Scientist: A phenylalanine on a strand of ADP-ribose pyrophosphatase from Euryarchaeota meets several side chains of a 65-residue minibinder.

The target is: MKRKEIVTSFLFKDGKILLLKRSNKVGTFRGKWAGVSGYIENENSLEAALREIKEETGVDSKYLELLKIGIPFDVNDSINDTTWSINPFLFLFKGDEIIIDWEHDTYEWIYPNEMENYDTVKNLKETLFNLIENADLK

The starting binder is: IVIVKNKYGVAILRELEDGKYEIQLYPNNGSEKIVEILDDLKKYSPSDQEKLAKIAFEYIDEKFQ

The predicted pose of the binder on its target:
């Protein structure tokens, strides 16, 4: 399997997190819901997270406060012959406007408890609960 | 920082510069968040994540149940 390092960020506002719906034109997880995700390039993981947030949602870093850096973990994806190394981030969003890019069809603010109602990329719920402790798992 | 959820909402509990703790409680029903300063928690280190999480879960229940 190929190994790829990515960031996955959740924006938090008013008790809700942001999900983006991947378009049918992307290379992986077509039509699935995800956080703000992208490959880590010539940068550290925090820099990648902020860059991807700006690119995918239009949100400038001055409207973000870092709440938590999750512990990176691996997800095996046999469909894409890839092991994804996920670097989770949680940010407080202090703005009010989201402008999604061409790679996404739409977005939705959801309460975390609603995530199971969405057809998400593999292990997105696990990524979220790396950042937010869930009483239902205790 | 500790961030926890249950069926009633989300809590964010964090240490302030003076060693007090702030808790922000976000209900799932669209009501406004609640923000409180918890002066009696100064005795807990930020590294006491399990204990702080338990306190945050109790606050969600107390405020939103």
């Amino acid at each position: 399997m190929k190994r790829k390092e990515i960031v996955t960020s959740f924006l938090f506002k008013d008790g809700k997190i942001l999900l983006l719906k991947r378009s049918n034109k992307v290379g992986t997880f077509r039509g699935k819901w995800a956080g703000v995700s992208g490959y880590i390039e010539n940068e550290n993981s925090l820099e990648a997270a902020l860059r991807e947030i700006k690119e995918e949602t239009g949100v400038d870093s001055k409207y973000l406060e870092l709440l938590k850096i999750g512990i990176p973990f691996d997800v095996n994806d046999s469909i894409n012959d890839t092991t994804w190394s996920i670097n989770p981030f949680l940010f407080l969003f202090k703005g009010d406007e989201i402008i999604i890019d061409w790679e996404h069809d739409t977005y939705e603010w959801i309460y975390p408890n609603e995530m199971e109602n969405y057809d998400t990329v593999k292990n997105l719920k696990e990524t979220l609960f790396n950042l937010i402790e869930n009483a239902d798992l205790k | 920082i500790v961030i926890v959820k249950n069926k009633y909402g989300v809590a964010i509990l964090r240490e302030l510069e003076d060693g007090k703790y702030e808790i922000q409680l976000y209900p799932n029903n669209g009501s406004e968040k609640i923000v409180e300063i918890l002066d009696d928690l100064k005795k807990y280190s930020p590294s006491d994540q399990e204990k702080l999480a338990k306190i945050a879960f109790e606050y969600i229940d107390e405020k939103f149940q």

How do they fit together?

Colleague: Every structure and outcome here is predicted by computation, with no binding measurements behind it. That phenylalanine, target Phe12, lies against binder Val10, Ile12 and Tyr26. The binder's first strand forms backbone hydrogen bonds with target Glu133 and Ala135, and a binder loop rests on target Tyr111. Each variant is compared with the baseline, the best design so far.

Scientist: Binder Pro27, in the third strand, only grazes target Tyr111. What is the net effect of P27E on binding?

Colleague: A large predicted loss. The variant has no reliable placement on the target. Proline may matter by shaping the backbone ahead of the loop.

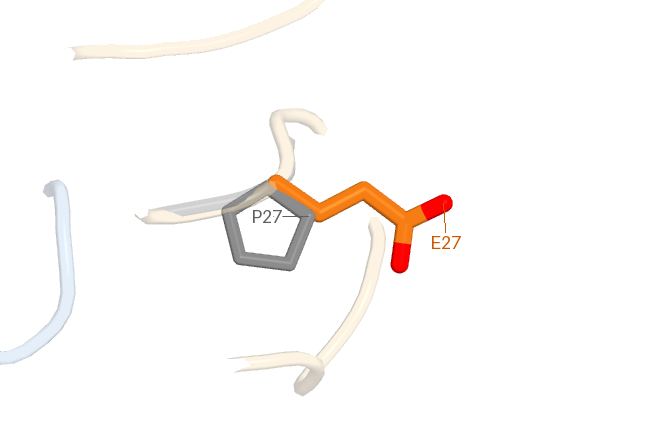
P27E overlaid on the baseline's pose, with no target residue near enough to draw; close-ups show old side chains in gray, new ones in orange and target residues in blue. These views use one predicted model apiece and draw its polar contacts as dashes; a bond that most other predictions lack is treated as absent in the text.

Scientist: Binder Lys5, in the first strand, lies against target Pro112, Asn113, Phe129, Ile132 and Asn134, hydrogen-bonds to both asparagines and forms a salt bridge with Asp136. Would K5M disrupt binding?

Colleague: No, it enhances predicted binding and joins the baseline. Methionine gives up those polar bonds but keeps the packing and the backbone bonds to target Glu133 and Ala135. This partly hydrophobic pocket probably favors a flexible chain with no charge to bury.

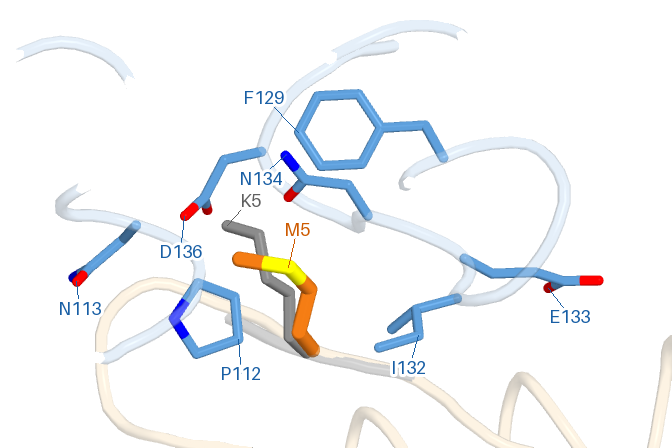
K5M with target Pro112, Asn113, Phe129, Ile132, Asn134 and Asp136.

Scientist: Binder Gly30, in a loop, hydrogen-bonds through its backbone to target Tyr111. How should G30Y rank against the baseline?

Colleague: Far below it in predicted binding, with no dependable bound arrangement. The loop may need backbone angles that favor glycine, or may lack room for a ring.

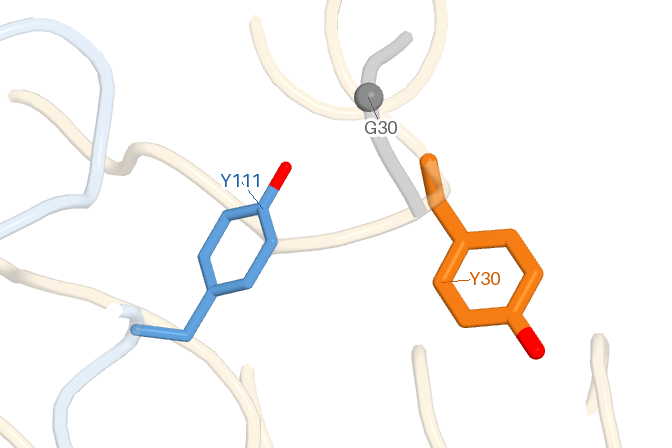
G30Y overlaid on the baseline's pose, beside target Tyr111.

Scientist: Binder Ile3, in the first strand, contacts target Leu67, Leu90 and Ile132. Does I3T make a better or a worse binder?

Colleague: A worse one, as modelled. Threonine keeps the backbone bond to target Glu133 and still meets Leu90 and Ile132, but loses Leu67. A smaller, more polar side chain probably covers this hydrophobic patch less well.

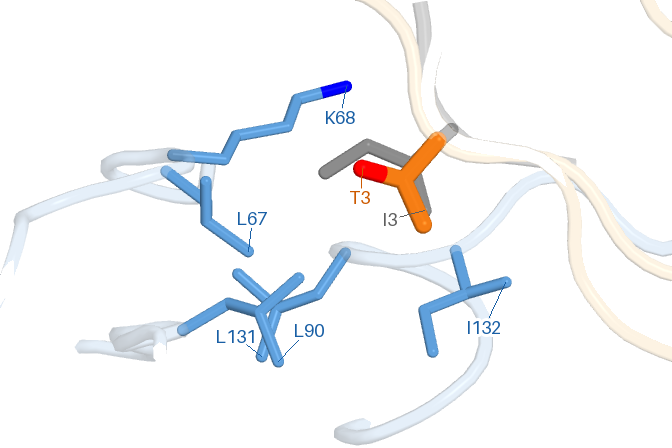
I3T with target Leu67, Leu90 and Ile132.

Scientist: Binder Ile12, in the second strand, rests on target Phe12. Can the I12Y variant out-bind the baseline?

Colleague: No, it is predicted to fall far short, and how it would dock is uncertain. Aromatic rings can pair well, but tyrosine may be too bulky for the space isoleucine fills.

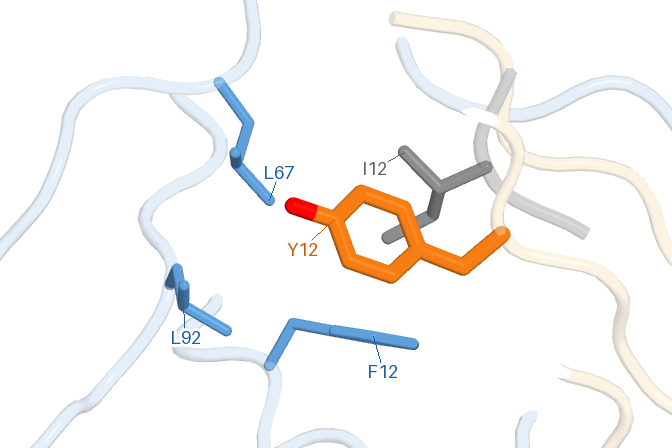
I12Y with target Phe12, Leu67 and Leu92.

Scientist: Phe57, on the binder's helix, touches target Glu133, Asn134 and Ala135. What does F57K do to binding overall?

Colleague: There is essentially no predicted net effect, so the baseline stays. Lysine still touches target Glu133 and Ala135 and adds a salt bridge to Glu133. That bridge may only repay the cost of drawing water away from the charges.

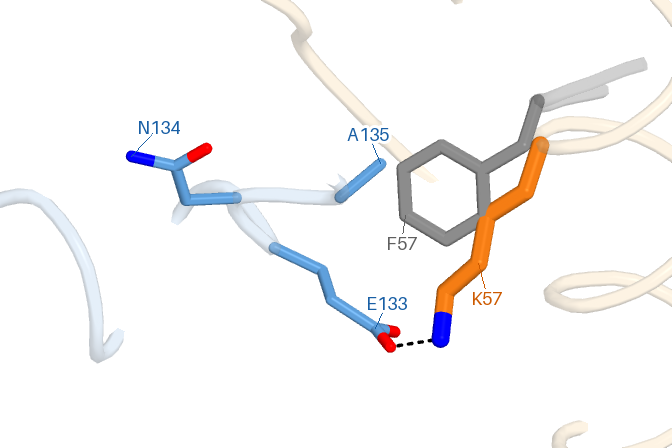
F57K with target Glu133, Asn134 and Ala135.

Scientist: Binder Asn6, in the first strand, now just brushes target Ala135 and Asp136. Would N6K disrupt binding?

Colleague: Yes, predicted binding weakens. Lysine makes only faint contact with target Asn113 and no salt bridge to Asp136. Such marginal contacts do not explain the loss.

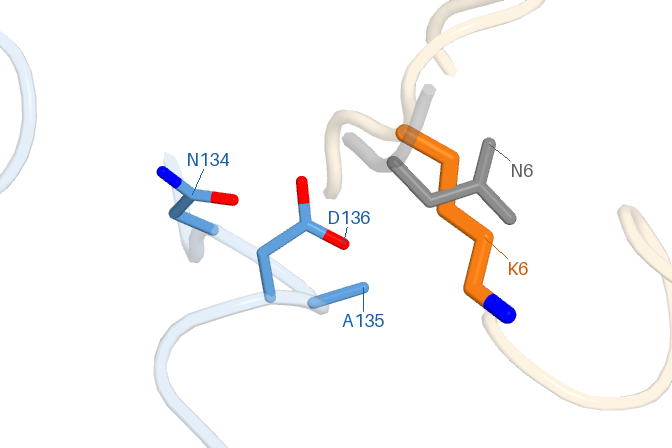
N6K with target Asn134, Ala135 and Asp136.

Scientist: Back to binder Ile3, against target Leu67, Leu90 and Ile132. Where does I3M rank?

Colleague: About level with the baseline in the predictions, so isoleucine stays. Methionine retains those contacts and the backbone bond, and also reaches target Phe12. The extra reach may be offset by the cost of ordering a more flexible chain.

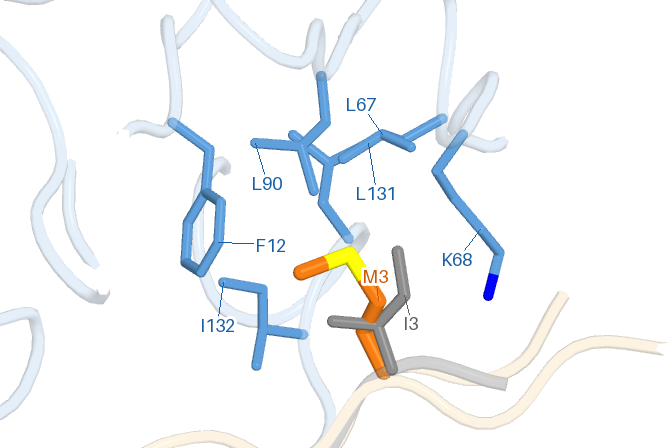
I3M with target Phe12, Leu67, Leu90 and Ile132.

Scientist: Binder Tyr26, in the third strand, lies across target Phe12, Asp14 and Gly15. Is the binder better or worse with Y26N?

Colleague: It is predicted to be much worse, and no trustworthy complex emerges. Asparagine is probably too short and polar to replace the ring's broad contact.

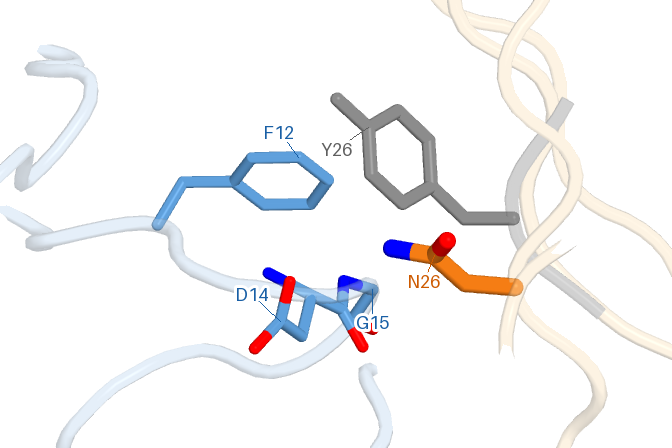
Y26N with target Phe12, Asp14 and Gly15.

Scientist: Ile1, at the binder's amino terminus, leans on target Leu67. Can I1V out-bind the baseline?

Colleague: Yes, it is predicted to, and the mutation is carried forward with K5M. The shorter valine only skims target Leu67, so the contacts offer no clear reason for the gain.

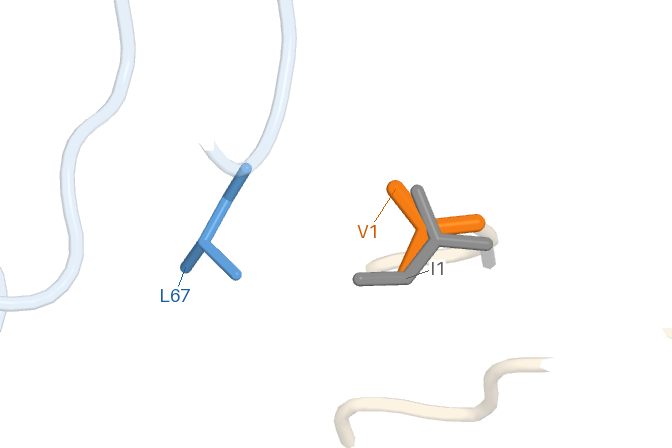
I1V with target Leu67.

Scientist: Binder Met5 sits among target Pro112, Asn113, Phe129, Ile132 and Asn134. What is the net effect of M5H?

Colleague: A large loss in computed binding. The backbone bonds persist, and binder Asn28 gains one to target Tyr111, but histidine loses target Asn113 and Phe129. A rigid, polar ring seems unable to fill the pocket as methionine does.

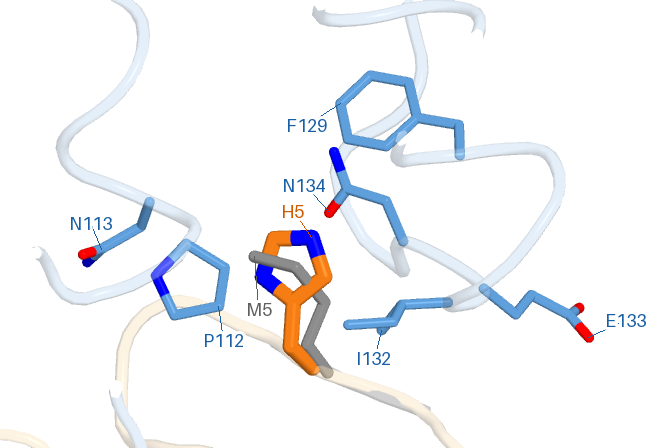
M5H with target Pro112, Asn113, Phe129, Ile132 and Asn134.

Scientist: Binder Phe57 currently contacts target Glu133 and Ala135. Would F57N disrupt binding?

Colleague: No, modelled binding improves, and F57N enters the baseline. Asparagine touches only target Ala135. A small polar group may sit more easily near target Glu133 than a large ring does, though the contacts do not explain why it helps when lysine merely ties.

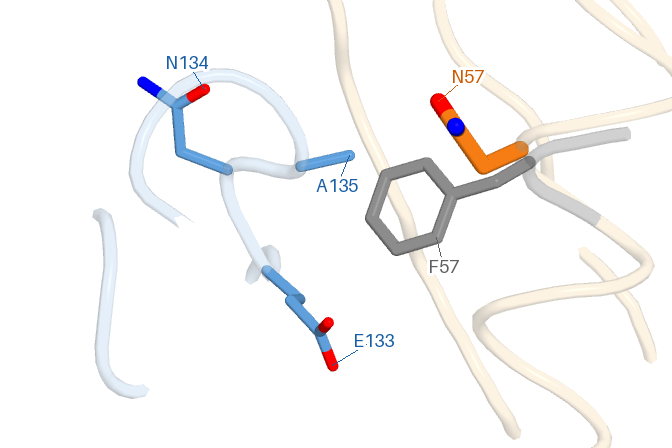
F57N with target Glu133, Asn134 and Ala135.

Scientist: Binder Pro27 still has only glancing contact with target Tyr111. How does P27M rank against the baseline?

Colleague: Below it in predicted binding. Methionine also just grazes target Tyr111, while binder Gly30 loses its backbone bond to that residue. Together with P27E, this suggests that proline positions the following loop.

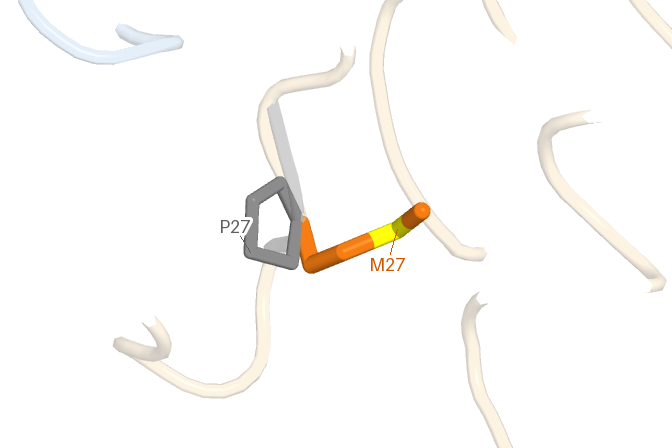
P27M, with no target residue near enough to draw.

Scientist: M5L changes the binder methionine lying against target Pro112, Asn113, Phe129, Ile132 and Asn134. Would you assess that as a better or a worse binder?

Colleague: A worse binder, by prediction. Leucine keeps the backbone bonds but misses target Ile132, and binder Val10 loses contact with target Pro112. Hydrophobicity alone appears insufficient, since the branched chain seems to fit less well.

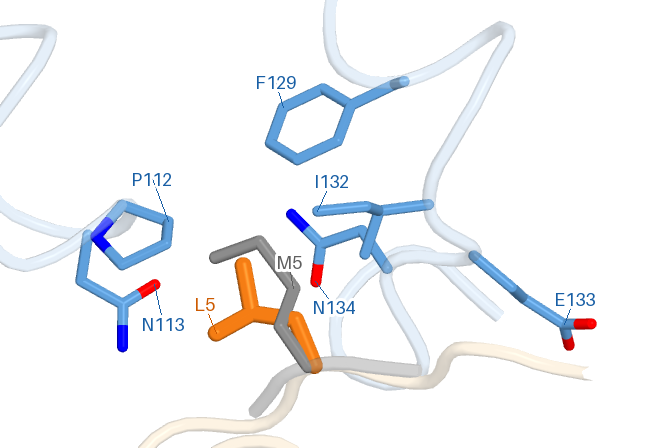
M5L with target Pro112, Asn113, Phe129, Ile132 and Asn134.

Scientist: Binder Tyr21, in the third strand, has no consistent contact with the target. Can Y21K out-bind the baseline?

Colleague: No, the prediction is roughly a tie, and tyrosine stays. Lysine does not engage the target either, which probably explains the indifference.

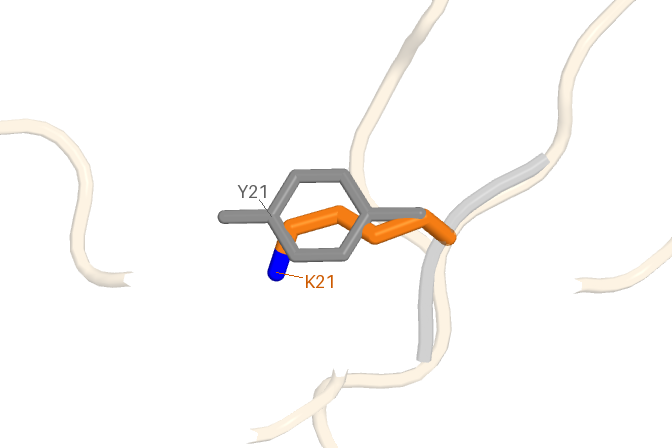
Y21K, with no target residue near enough to draw.

Scientist: Binder Tyr26 covers target Phe12, Asp14 and Gly15. What is the net effect of Y26Q?

Colleague: A large drop in expected binding. Glutamine still meets target Asp14 and Gly15 and hydrogen-bonds to the Gly15 backbone, but loses Phe12. With both amide replacements faring badly, the ring's contact with target Phe12 looks more valuable than the added bond.

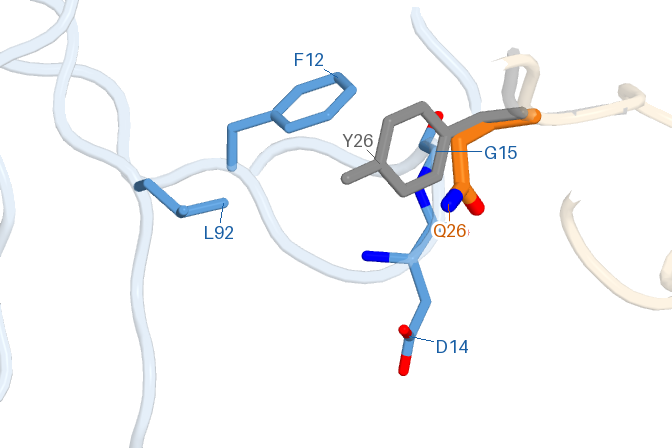
Y26Q with target Phe12, Asp14, Gly15 and Leu92.

Scientist: Binder Met5 reaches target Phe129 in the pocket lined by Pro112, Asn113, Ile132 and Asn134. Would M5E disrupt binding?

Colleague: Yes, severely, according to the prediction. Glutamate hydrogen-bonds to target Asn134 and the Asn113 backbone, and binder Asn28 gains a backbone bond to target Tyr111, but the Phe129 contact disappears. The new bonds probably cannot pay for lost hydrophobic packing and a partly buried charge.

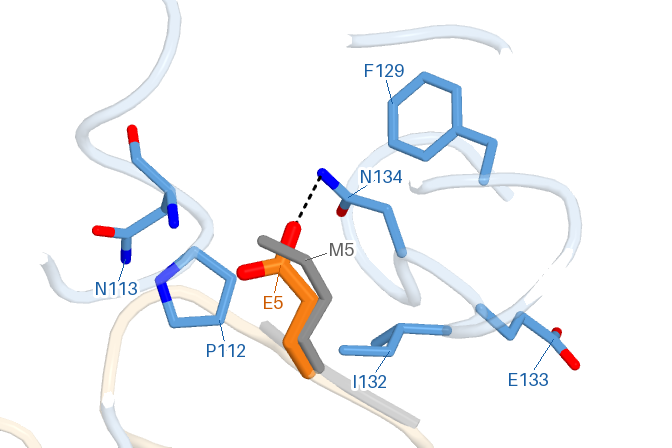
M5E with target Pro112, Asn113, Phe129, Ile132 and Asn134.

Scientist: Binder Asn28, in the loop after the third strand, rests against target Tyr111. Where should N28Y rank?

Colleague: About level with the baseline in computed binding, so it is not kept. Tyrosine maintains that contact, adds a backbone bond to target Tyr111 and reaches Asn113. The position seems to have room for a ring, though the added contacts bring no evident benefit.

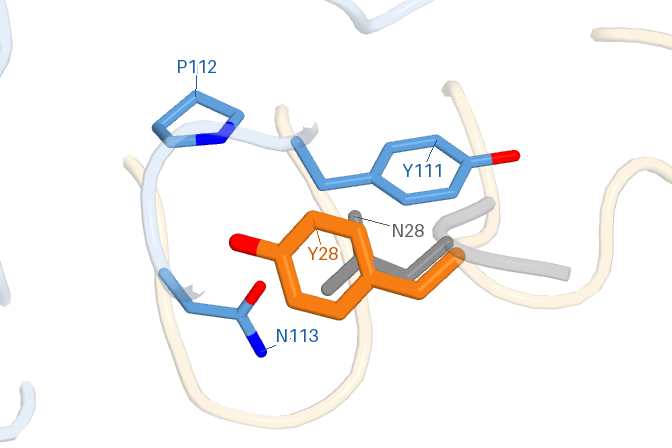
N28Y with target Tyr111, Pro112 and Asn113.

Scientist: In this baseline, binder Ile3 touches target Ile132 and pairs with the Glu133 backbone. Does I3W give a better or a worse binder?

Colleague: A far worse one in the prediction, with no reliable docking position. Since methionine is tolerated here, tryptophan's large, rigid rings probably exceed the available space.

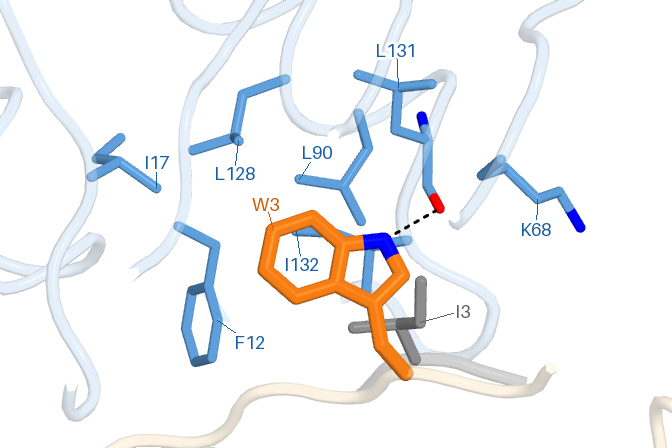
I3W with target Phe12, Ile17, Lys68, Leu90, Leu128, Leu131 and Ile132.

Scientist: Which design ranks highest overall?

Colleague: The I1V/K5M/F57N variant, which has a confidently modelled interface and ranks far above the start in predicted binding.

Its sequence is: VVIVMNKYGVAILRELEDGKYEIQLYPNNGSEKIVEILDDLKKYSPSDQEKLAKIANEYIDEKFQ

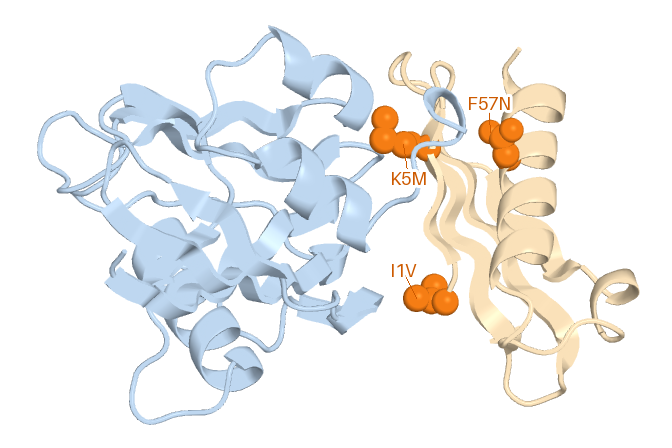
The whole final complex, with the target pale blue, the binder pale orange and the I1V/K5M/F57N side chains as orange spheres.

Scientist: What does this target want from a binder?

Colleague: The predictions favor a first strand that bonds to the backbone of target Glu133 and Ala135 and carries well-fitted hydrophobic side chains. At binder position 5, methionine does best, reaching both target Phe129 and Ile132 without a charge. Position 3 suits isoleucine or methionine.

Around target Phe12, they favor keeping binder Ile12 and the ring of Tyr26. Binder Val10 also lies there, and binder Arg14 forms a salt bridge with target Glu65, though no variant tests either. Near target Tyr111, binder Pro27 and Gly30 are preferred, probably for the loop's shape. Binder positions 1 and 57 do better with the smaller valine and asparagine, while 21 and 28 tolerate the replacements tried.

The predictions argue against bulky rings at binder positions 3, 12 and 30, and against polar replacements for the packing side chains at 3, 5 and 26, even where these add hydrogen bonds.